# Designing a minibinder for a Ferroplasma ribosomal protein

The target is the large ribosomal subunit protein uL15/eL18 domain-containing protein from Ferroplasma. Its site combines a helical face with a loop near the N-terminus.

Target sequence: MSIKVERKTSVHLIDVINNLLERSRESQSSFWRDIASRLNSSRNHYANVNLGKLDRYVSEGETVVIPGNLLSSGILHKKIRISALKASDKAKAKLAESGSEFIELKDLANENPKGTNLKIIK

Starting binder, 68 residues: DDLKEIIINLVDGGYVDDYETLVYKYNMVLKYREETKDPKDKAFYQKYLDKLQNKIKEAKEELEKENQ

Predicted structure:
Amino acid sequence: MSIKVERKTSVHLIDVINNLLERSRESQSSFWRDIASRLNSSRNHYANVNLGKLDRYVSEGETVVIPGNLLSSGILHKKIRISALKASDKAKAKLAESGSEFIELKDLANENPKGTNLKIIK
Amino acid sequence: DDLKEIIINLVDGGYVDDYETLVYKYNMVLKYREETKDPKDKAFYQKYLDKLQNKIKEAKEELEKENQ
């Protein structure tokens, strides 16, 4: 007999969703509402993006939003700003070594409420 | 609209949340009810506040059983 894993939300996830919705409403832009909606879906649909993928798909100086998780595989040679729901400690350490920045979704949304010039990677 | 669909999923999406998480959801929806001036929106939020209150009651009852 298998054990079923029950679905749970967390205060962190709800806090992020709520903050993104508030920024979207205040700015009259749909960008953060779209990100919030993606995070509100099943976790099976979260993005899971490794540093190597970012290096291949993102240009120097861009700011990236991941609707999901930042993972640590590969090498990022470019200096970029990256925002995600979660990032592994190893991924954050690698970003610091390369001069890139990790920024929390709600902090980025507060800084950029309309989502102007943000690139979504999933 | 997207806010209402998010609330529907958070409350009716089949989650099994602990007491703290349910209280956070309740306070989130309460804030939206207090901020809106549209009576239809107030009724929508109140519906989901009532559902969350029932879930919070159930969560409190489970905690009390664990303490016995």
């Amino acid at each position: 007999m298998s054990i079923k894993v029950e679905r749970k939300t967390s205060v962190h996830l709800i806090d992020v969703i709520n903050n993104l919705l508030e920024r979207s409403r205040e700015s009259q832009s749909s960008f953060w509402r779209d990100i919030a909606s993606r995070l509100n879906s099943s976790r099976n649909h979260y993005a899971n993006v490794n540093l190597g993928k970012l290096d291949r798909y993102v240009s120097e100086g861009e700011t990236v939003v991941i609707p999901g998780n930042l993972l640590s595989s590969g090498i990022l040679h470019k200096k970029i700003r990256i925002s995600a729901l979660k990032a592994s400690d190893k991924a954050k350490a690698k970003l610091a070594e390369s001069g890139s920045e990790f920024i929390e979704l709600k902090d980025l949304a507060n800084e950029n409420p309309k989502g102007t010039n943000l690139k979504i990677i999933k | 609209d997207d806010l209402k669909e998010i609330i529907i999923n958070l409350v009716d999406g089949g989650y099994v949340d602990d007491y703290e998480t349910l209280v956070y959801k309740y306070n989130m929806v309460l804030k939206y009810r207090e901020e809106t001036k549209d009576p239809k929106d107030k009724a929508f939020y109140q519906k989901y506040l009532d559902k969350l209150q029932n879930k919070i009651k159930e969560a409190k009852e489970e905690l009390e059983k664990e303490n016995q």

Every structure and outcome here is a computed prediction, not an experimental measurement. Substitutions always refer to the binder, and each variant is made from the best design so far.

## The target's helical face

The starting binder has no reliable placement, so the contacts of its Leu3 (first helix) and Phe32's predecessor Tyr32 (second helix) are unknown. Does p.Leu3Tyr + p.Tyr32Phe make the predicted association less stable?

Result: No, the modelled association becomes more stable, and both substitutions are kept. Both rings rest against target Leu21 and Arg25, while Tyr3 also contacts Arg33 and hydrogen-bonds to the Arg25 backbone. Covering this patch probably anchors the binder, though neither substitution can be credited alone.

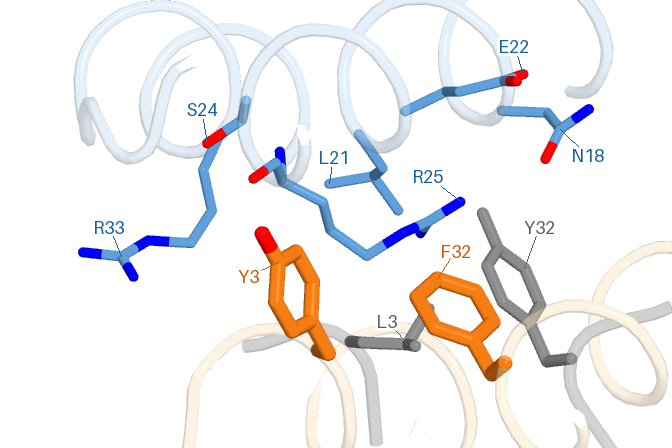
Substitutions p.Leu3Tyr + p.Tyr32Phe, old side chains gray and new ones orange, with target residues including Leu21, Arg25 and Arg33 in blue. Here and below, any dashes link polar atoms that lie close in one sampled model; the text follows the consensus of the predictions, so the two can differ.

Binder Tyr24, in the second helix, touches target Ile14 and hydrogen-bonds to Asp15. Does p.Tyr24Lys hurt predicted binding?

Result: No, predicted binding is essentially unchanged, and the variant is set aside. Lysine contacts target Val11 and Ile14, and its salt bridge with Asp15 may compensate for the lost hydrogen bond.

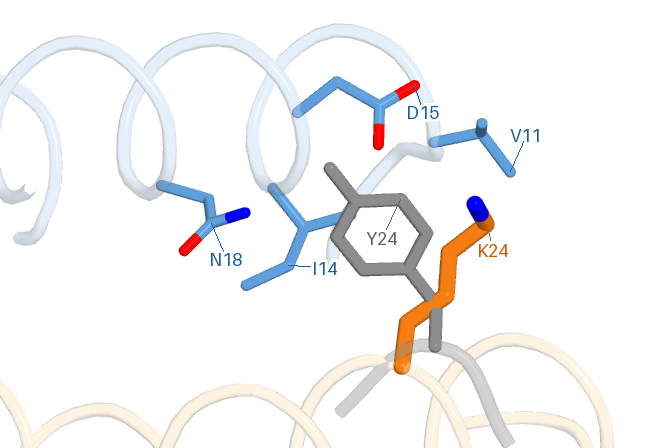
Substitution p.Tyr24Lys with target Val11, Ile14 and Asp15.

## Around target Thr9

Binder loop residue Asp17 hydrogen-bonds to the backbone and side chain of target Thr9. Is p.Asp17Glu a predicted gain-of-affinity substitution?

Result: No, it reduces predicted affinity, and the binder's placement becomes uncertain. The charge is conserved, so glutamate's extra length probably spoils the hydrogen-bond geometry.

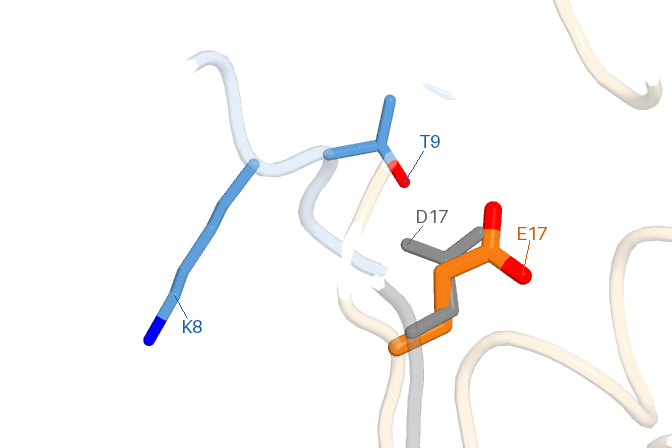
Substitution p.Asp17Glu with target Lys8 and Thr9.

Binder Lys25, in the second helix, hydrogen-bonds to target Thr9 and lies against Thr9 and Ile14. Does p.Lys25Val destabilize the modelled association?

Result: Yes, the predicted association is less stable, with no dependable arrangement. Valine cannot supply that hydrogen bond and probably lacks lysine's reach.

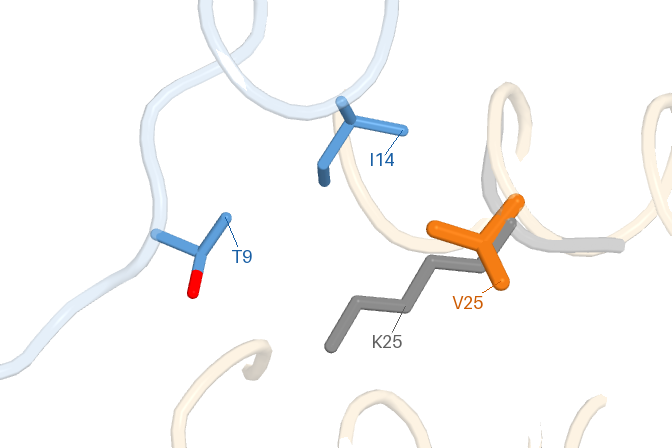
Substitution p.Lys25Val with target Thr9 and Ile14.

Binder Tyr3 covers target Leu21, Arg25 and Arg33, while binder Lys25 meets Thr9 and Ile14. Does p.Tyr3Gln + p.Lys25Val hurt predicted binding?

Result: Yes, predicted binding suffers greatly, and no clear docking emerges. The drop exceeds that of p.Lys25Val alone, suggesting that glutamine cannot replace the ring's broad packing.

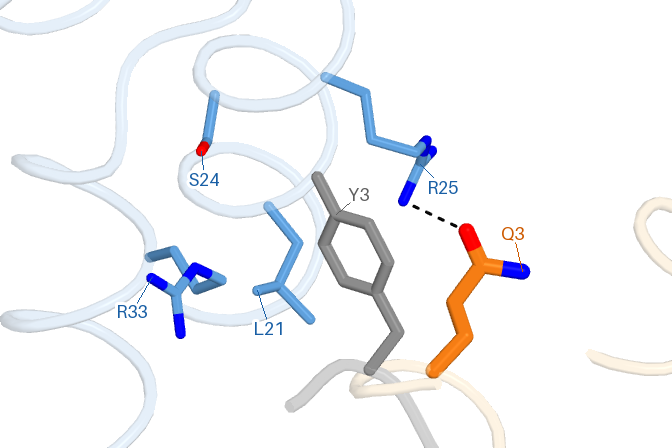
Substitution p.Tyr3Gln with target Leu21, Arg25 and Arg33.

## Around target Asn40

Binder Asn9, in the first helix, contacts target Asn40 and hydrogen-bonds to its backbone and side chain. Is p.Asn9Gly expected to raise affinity?

Result: No, predicted affinity is about the same, and Asn9 stays. Glycine only grazes Asn40, but binder Leu10 now meets that residue and binder Tyr24 reaches target Asn18, perhaps offsetting the loss.

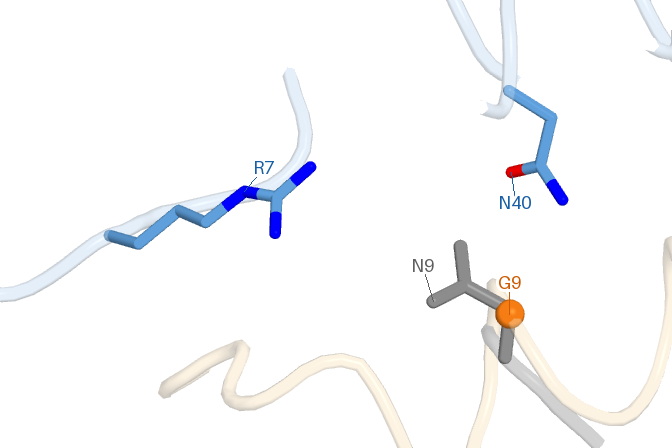
Substitution p.Asn9Gly with target Arg7 and Asn40.

Binder Asn9 bonds to target Asn40, and its neighbour Leu10 just brushes target Ile14 and Asn40. Does p.Asn9Leu + p.Leu10His make the modelled association less stable?

Result: Yes, predicted stability falls sharply, leaving the binder without a trustworthy position. Since Asn9 can be lost, leucine's bulk at position 9 or histidine's polarity at 10 may be responsible, but the two are not separated.

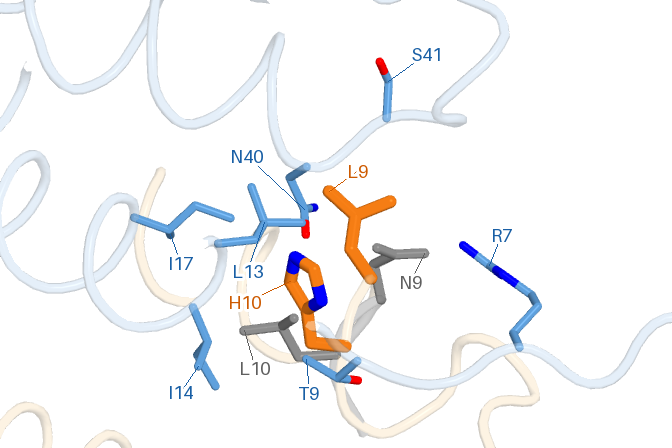
Substitutions p.Asn9Leu + p.Leu10His, overlaid on the earlier design's pose, with target Ile14 and Asn40.

## The target's loop and adjoining helix

Binder Thr21, in the second helix, rests on target Thr9. Does p.Thr21Asp hurt predicted binding?

Result: Yes, it hurts predicted binding severely, and contacts can no longer be assigned. A charged carboxylate is probably costly to shield from water here.

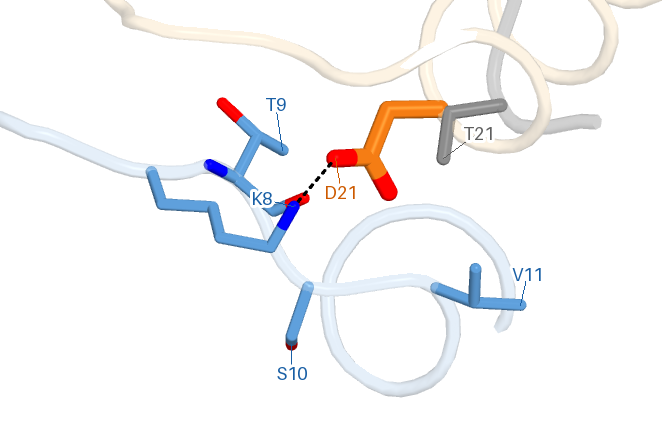
Substitution p.Thr21Asp with target Thr9 and Val11.

Binder loop residue Tyr15 lies along target Arg7, Lys8 and Thr9, hydrogen-bonding to Arg7, while binder Tyr24 meets Ile14 and Asp15. Does p.Tyr15Asp + p.Tyr24Lys bring a predicted gain in affinity?

Result: No, computed affinity hardly moves, and the pair is not kept. Asp15 of the binder forms a salt bridge with target Arg7 and a hydrogen bond to Thr9, and the new lysine pairs with the target's Asp15. Binder Asn9 loses its hydrogen bonds to target Asn40, so gains and losses may cancel.

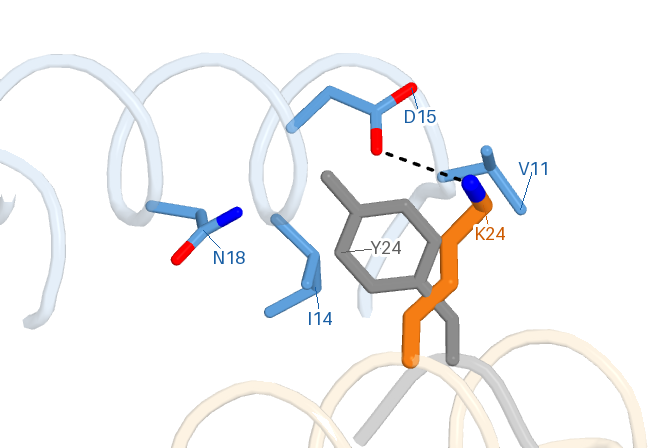
Substitution p.Tyr24Lys with target Val11, Ile14 and Asp15.

Binder Tyr24 touches target Ile14 and offers its hydroxyl to Asp15. Does p.Tyr24Phe make the predicted association less stable?

Result: Yes, modelled stability falls and the docking becomes uncertain. Only the hydroxyl is removed, suggesting that target Asp15 needs a polar partner.

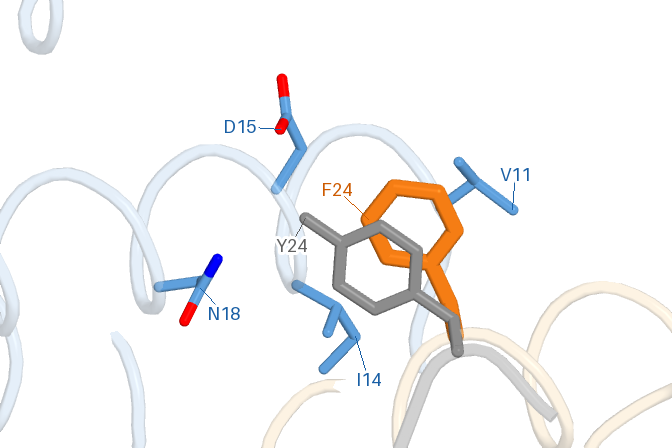
Substitution p.Tyr24Phe with target Ile14 and Asp15.

Binder Tyr3 and Tyr24 hydrogen-bond to the target's Arg25 backbone and Asp15, respectively. Does p.Tyr3Leu + p.Tyr24Phe hurt predicted binding?

Result: Yes, predicted binding weakens, with no reliable placement. Because p.Tyr24Phe does this alone, the effect of restoring leucine is unclear.

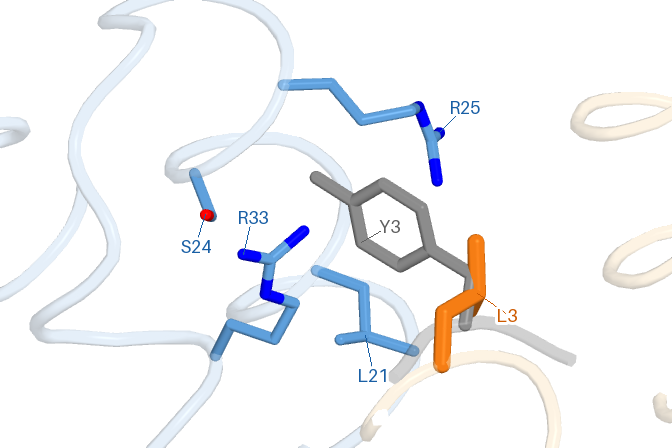
Substitution p.Tyr3Leu with target Leu21, Arg25 and Arg33.

## Around target Leu21 and Glu22

Binder Ile6, in the first helix, nestles among target Leu21, Ala36, Ser37 and Asn40. Is p.Ile6Met a predicted gain-of-affinity substitution?

Result: No, it lowers predicted affinity and leaves the complex poorly defined. Compact, branched isoleucine probably fits better than long, flexible methionine.

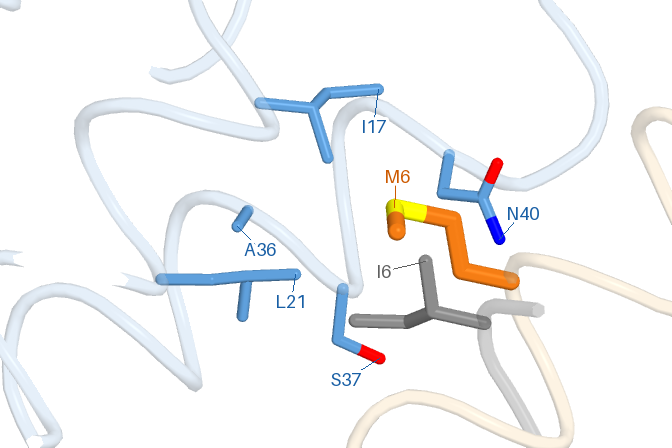
Substitution p.Ile6Met with target Leu21, Ala36, Ser37 and Asn40.

Binder Lys31, in the second helix, forms a salt bridge with target Glu22. Does p.Lys31Met destabilize the modelled association?

Result: Yes, the predicted association is less stable, and its geometry is in doubt. Methionine is similar in size but neutral, which points to the charge as the useful feature.

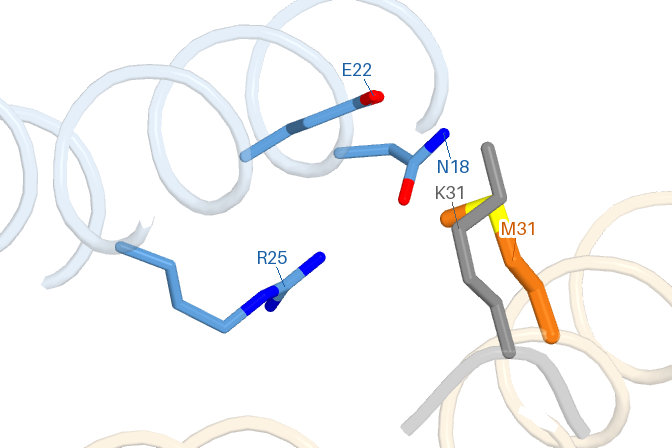
Substitution p.Lys31Met with target Asn18, Glu22 and Arg25.

Binder Phe32 lies against target Leu21 and Arg25. Does p.Phe32Leu hurt predicted binding?

Result: No, modelled binding is essentially unchanged, and Phe32 stays. Leucine keeps only the Arg25 contact, which binder Glu35 now shares, so a smaller hydrophobic side chain seems sufficient.

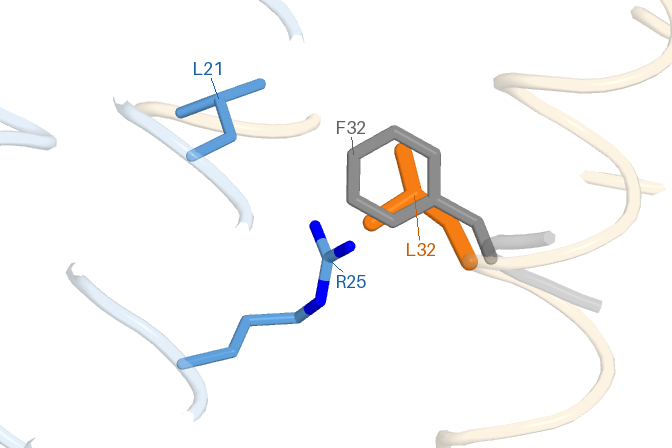
Substitution p.Phe32Leu with target Leu21 and Arg25.

## Along the target's N-terminal loop

Binder Thr21 sits against target Thr9. Is p.Thr21Val expected to raise affinity?

Result: Yes, predicted affinity improves greatly, making this the best design so far. Valine keeps the Thr9 contact. Binder Asp18 gains a salt bridge with target Lys8, and binder Leu10 and Tyr24 gain packing while Ile6 and Tyr15 lose some. Given aspartate's poor showing, position 21 appears to prefer a nonpolar side chain.

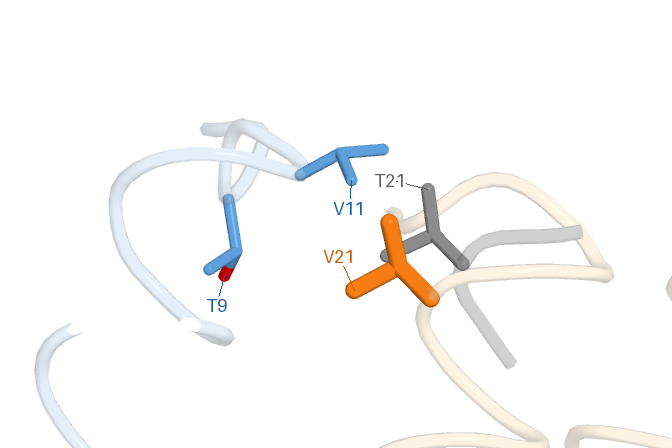
Substitution p.Thr21Val with target Thr9 and Val11.

Binder loop residue Val16 touches target Glu6 and shares a backbone-to-backbone hydrogen bond with Arg7. Does p.Val16Glu make the predicted association less stable?

Result: No, computed stability is about the same, and Val16 stays. The Glu6 contact disappears but the backbone bond survives, suggesting that the side chain matters little.

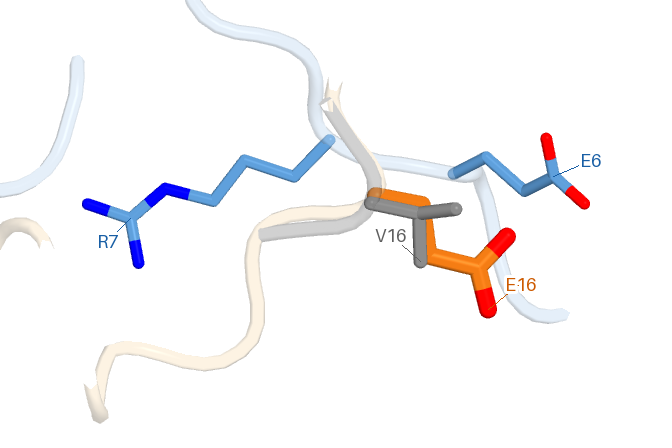
Substitution p.Val16Glu with target Glu6 and Arg7.

Binder loop residue Asp18 pairs with the charge of target Lys8. Does p.Asp18Pro hurt predicted binding?

Result: Yes, predicted binding weakens. Proline only skims target Thr9, and the lost salt bridge or a stiffer loop could explain the decline.

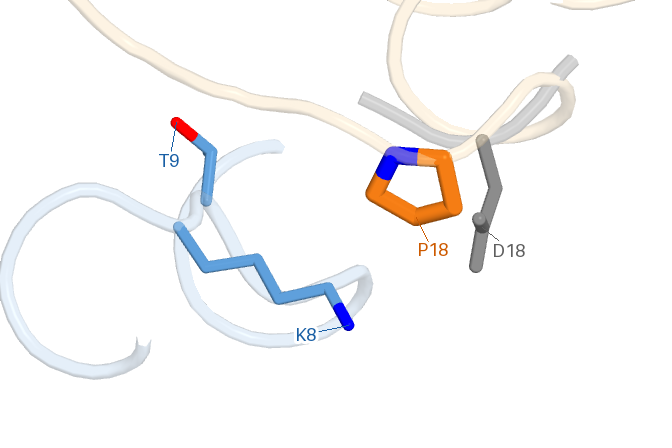
Substitution p.Asp18Pro with target Lys8 and Thr9.

## The target helix bearing Asp15

Binder Tyr24 now contacts target Ile14 and hydrogen-bonds to Asp15 and Asn18. Further along the same binder helix, Glu35 forms a salt bridge with target Arg25. Does p.Tyr24Ala + p.Glu35Phe bring a predicted gain in affinity?

Result: No, predicted affinity falls. Alanine touches only target Ile14, phenylalanine leans on Arg25, and binder Asp17 and Lys25 lose hydrogen bonds to Thr9. Lost polar contacts are the likely cause, though neither substitution is tested alone.

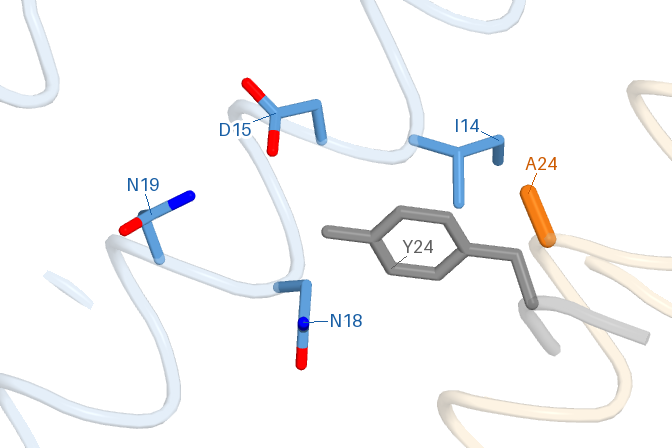
Substitution p.Tyr24Ala with target Ile14, Asp15 and Asn18.

Binder Tyr24 spans target Ile14, Asp15 and Asn18. With binder Val21 in place, does p.Tyr24Lys make the modelled association less stable?

Result: No, the predicted association becomes more stable, and lysine is kept. It lies along target Val11, Ile14 and Asp15, forming a salt bridge with the last. The same substitution is neutral alongside Thr21, so its benefit appears to depend on Val21, although the contacts do not clearly show why.

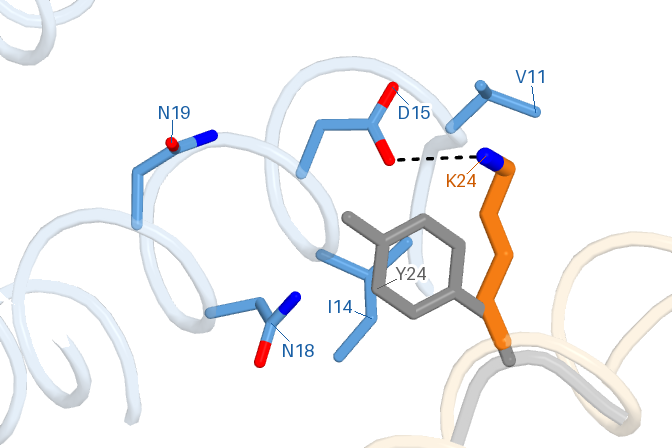
Substitution p.Tyr24Lys with target Val11, Ile14, Asp15 and Asn18.

## The whole interface

The best design overall carries p.Leu3Tyr + p.Thr21Val + p.Tyr24Lys + p.Tyr32Phe. It is predicted to bind far better than the start, with a confidently modelled interface.

Final sequence: DDYKEIIINLVDGGYVDDYEVLVKKYNMVLKFREETKDPKDKAFYQKYLDKLQNKIKEAKEELEKENQ

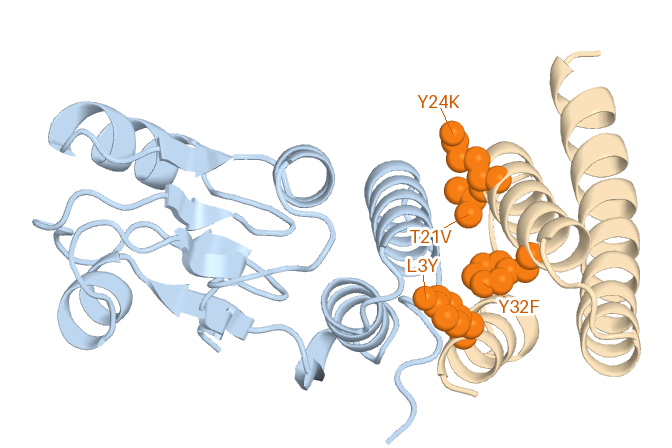
The final complex, target pale blue and binder pale orange, with side chains that differ from the start as orange spheres.

What does this target want from a binder? Around target Leu21 and Arg25, the predictions favor tyrosine at binder position 3, isoleucine at 6, and phenylalanine or leucine at 32. Along the target's loop, they favor aspartates at binder positions 17 and 18, nonpolar valine at 21, and lysine at 25. Target Glu22 is best matched by binder Lys31, and target Asp15 by a hydrogen-bond donor at 24, preferably lysine once Val21 is present.

The predictions tolerate glycine at binder position 9 and glutamate at 16. They disfavor a negative charge at 21, longer side chains at 6 or 17, proline at 18, leucine at 9 combined with histidine at 10, and nonpolar replacements at 24, 25 or 31.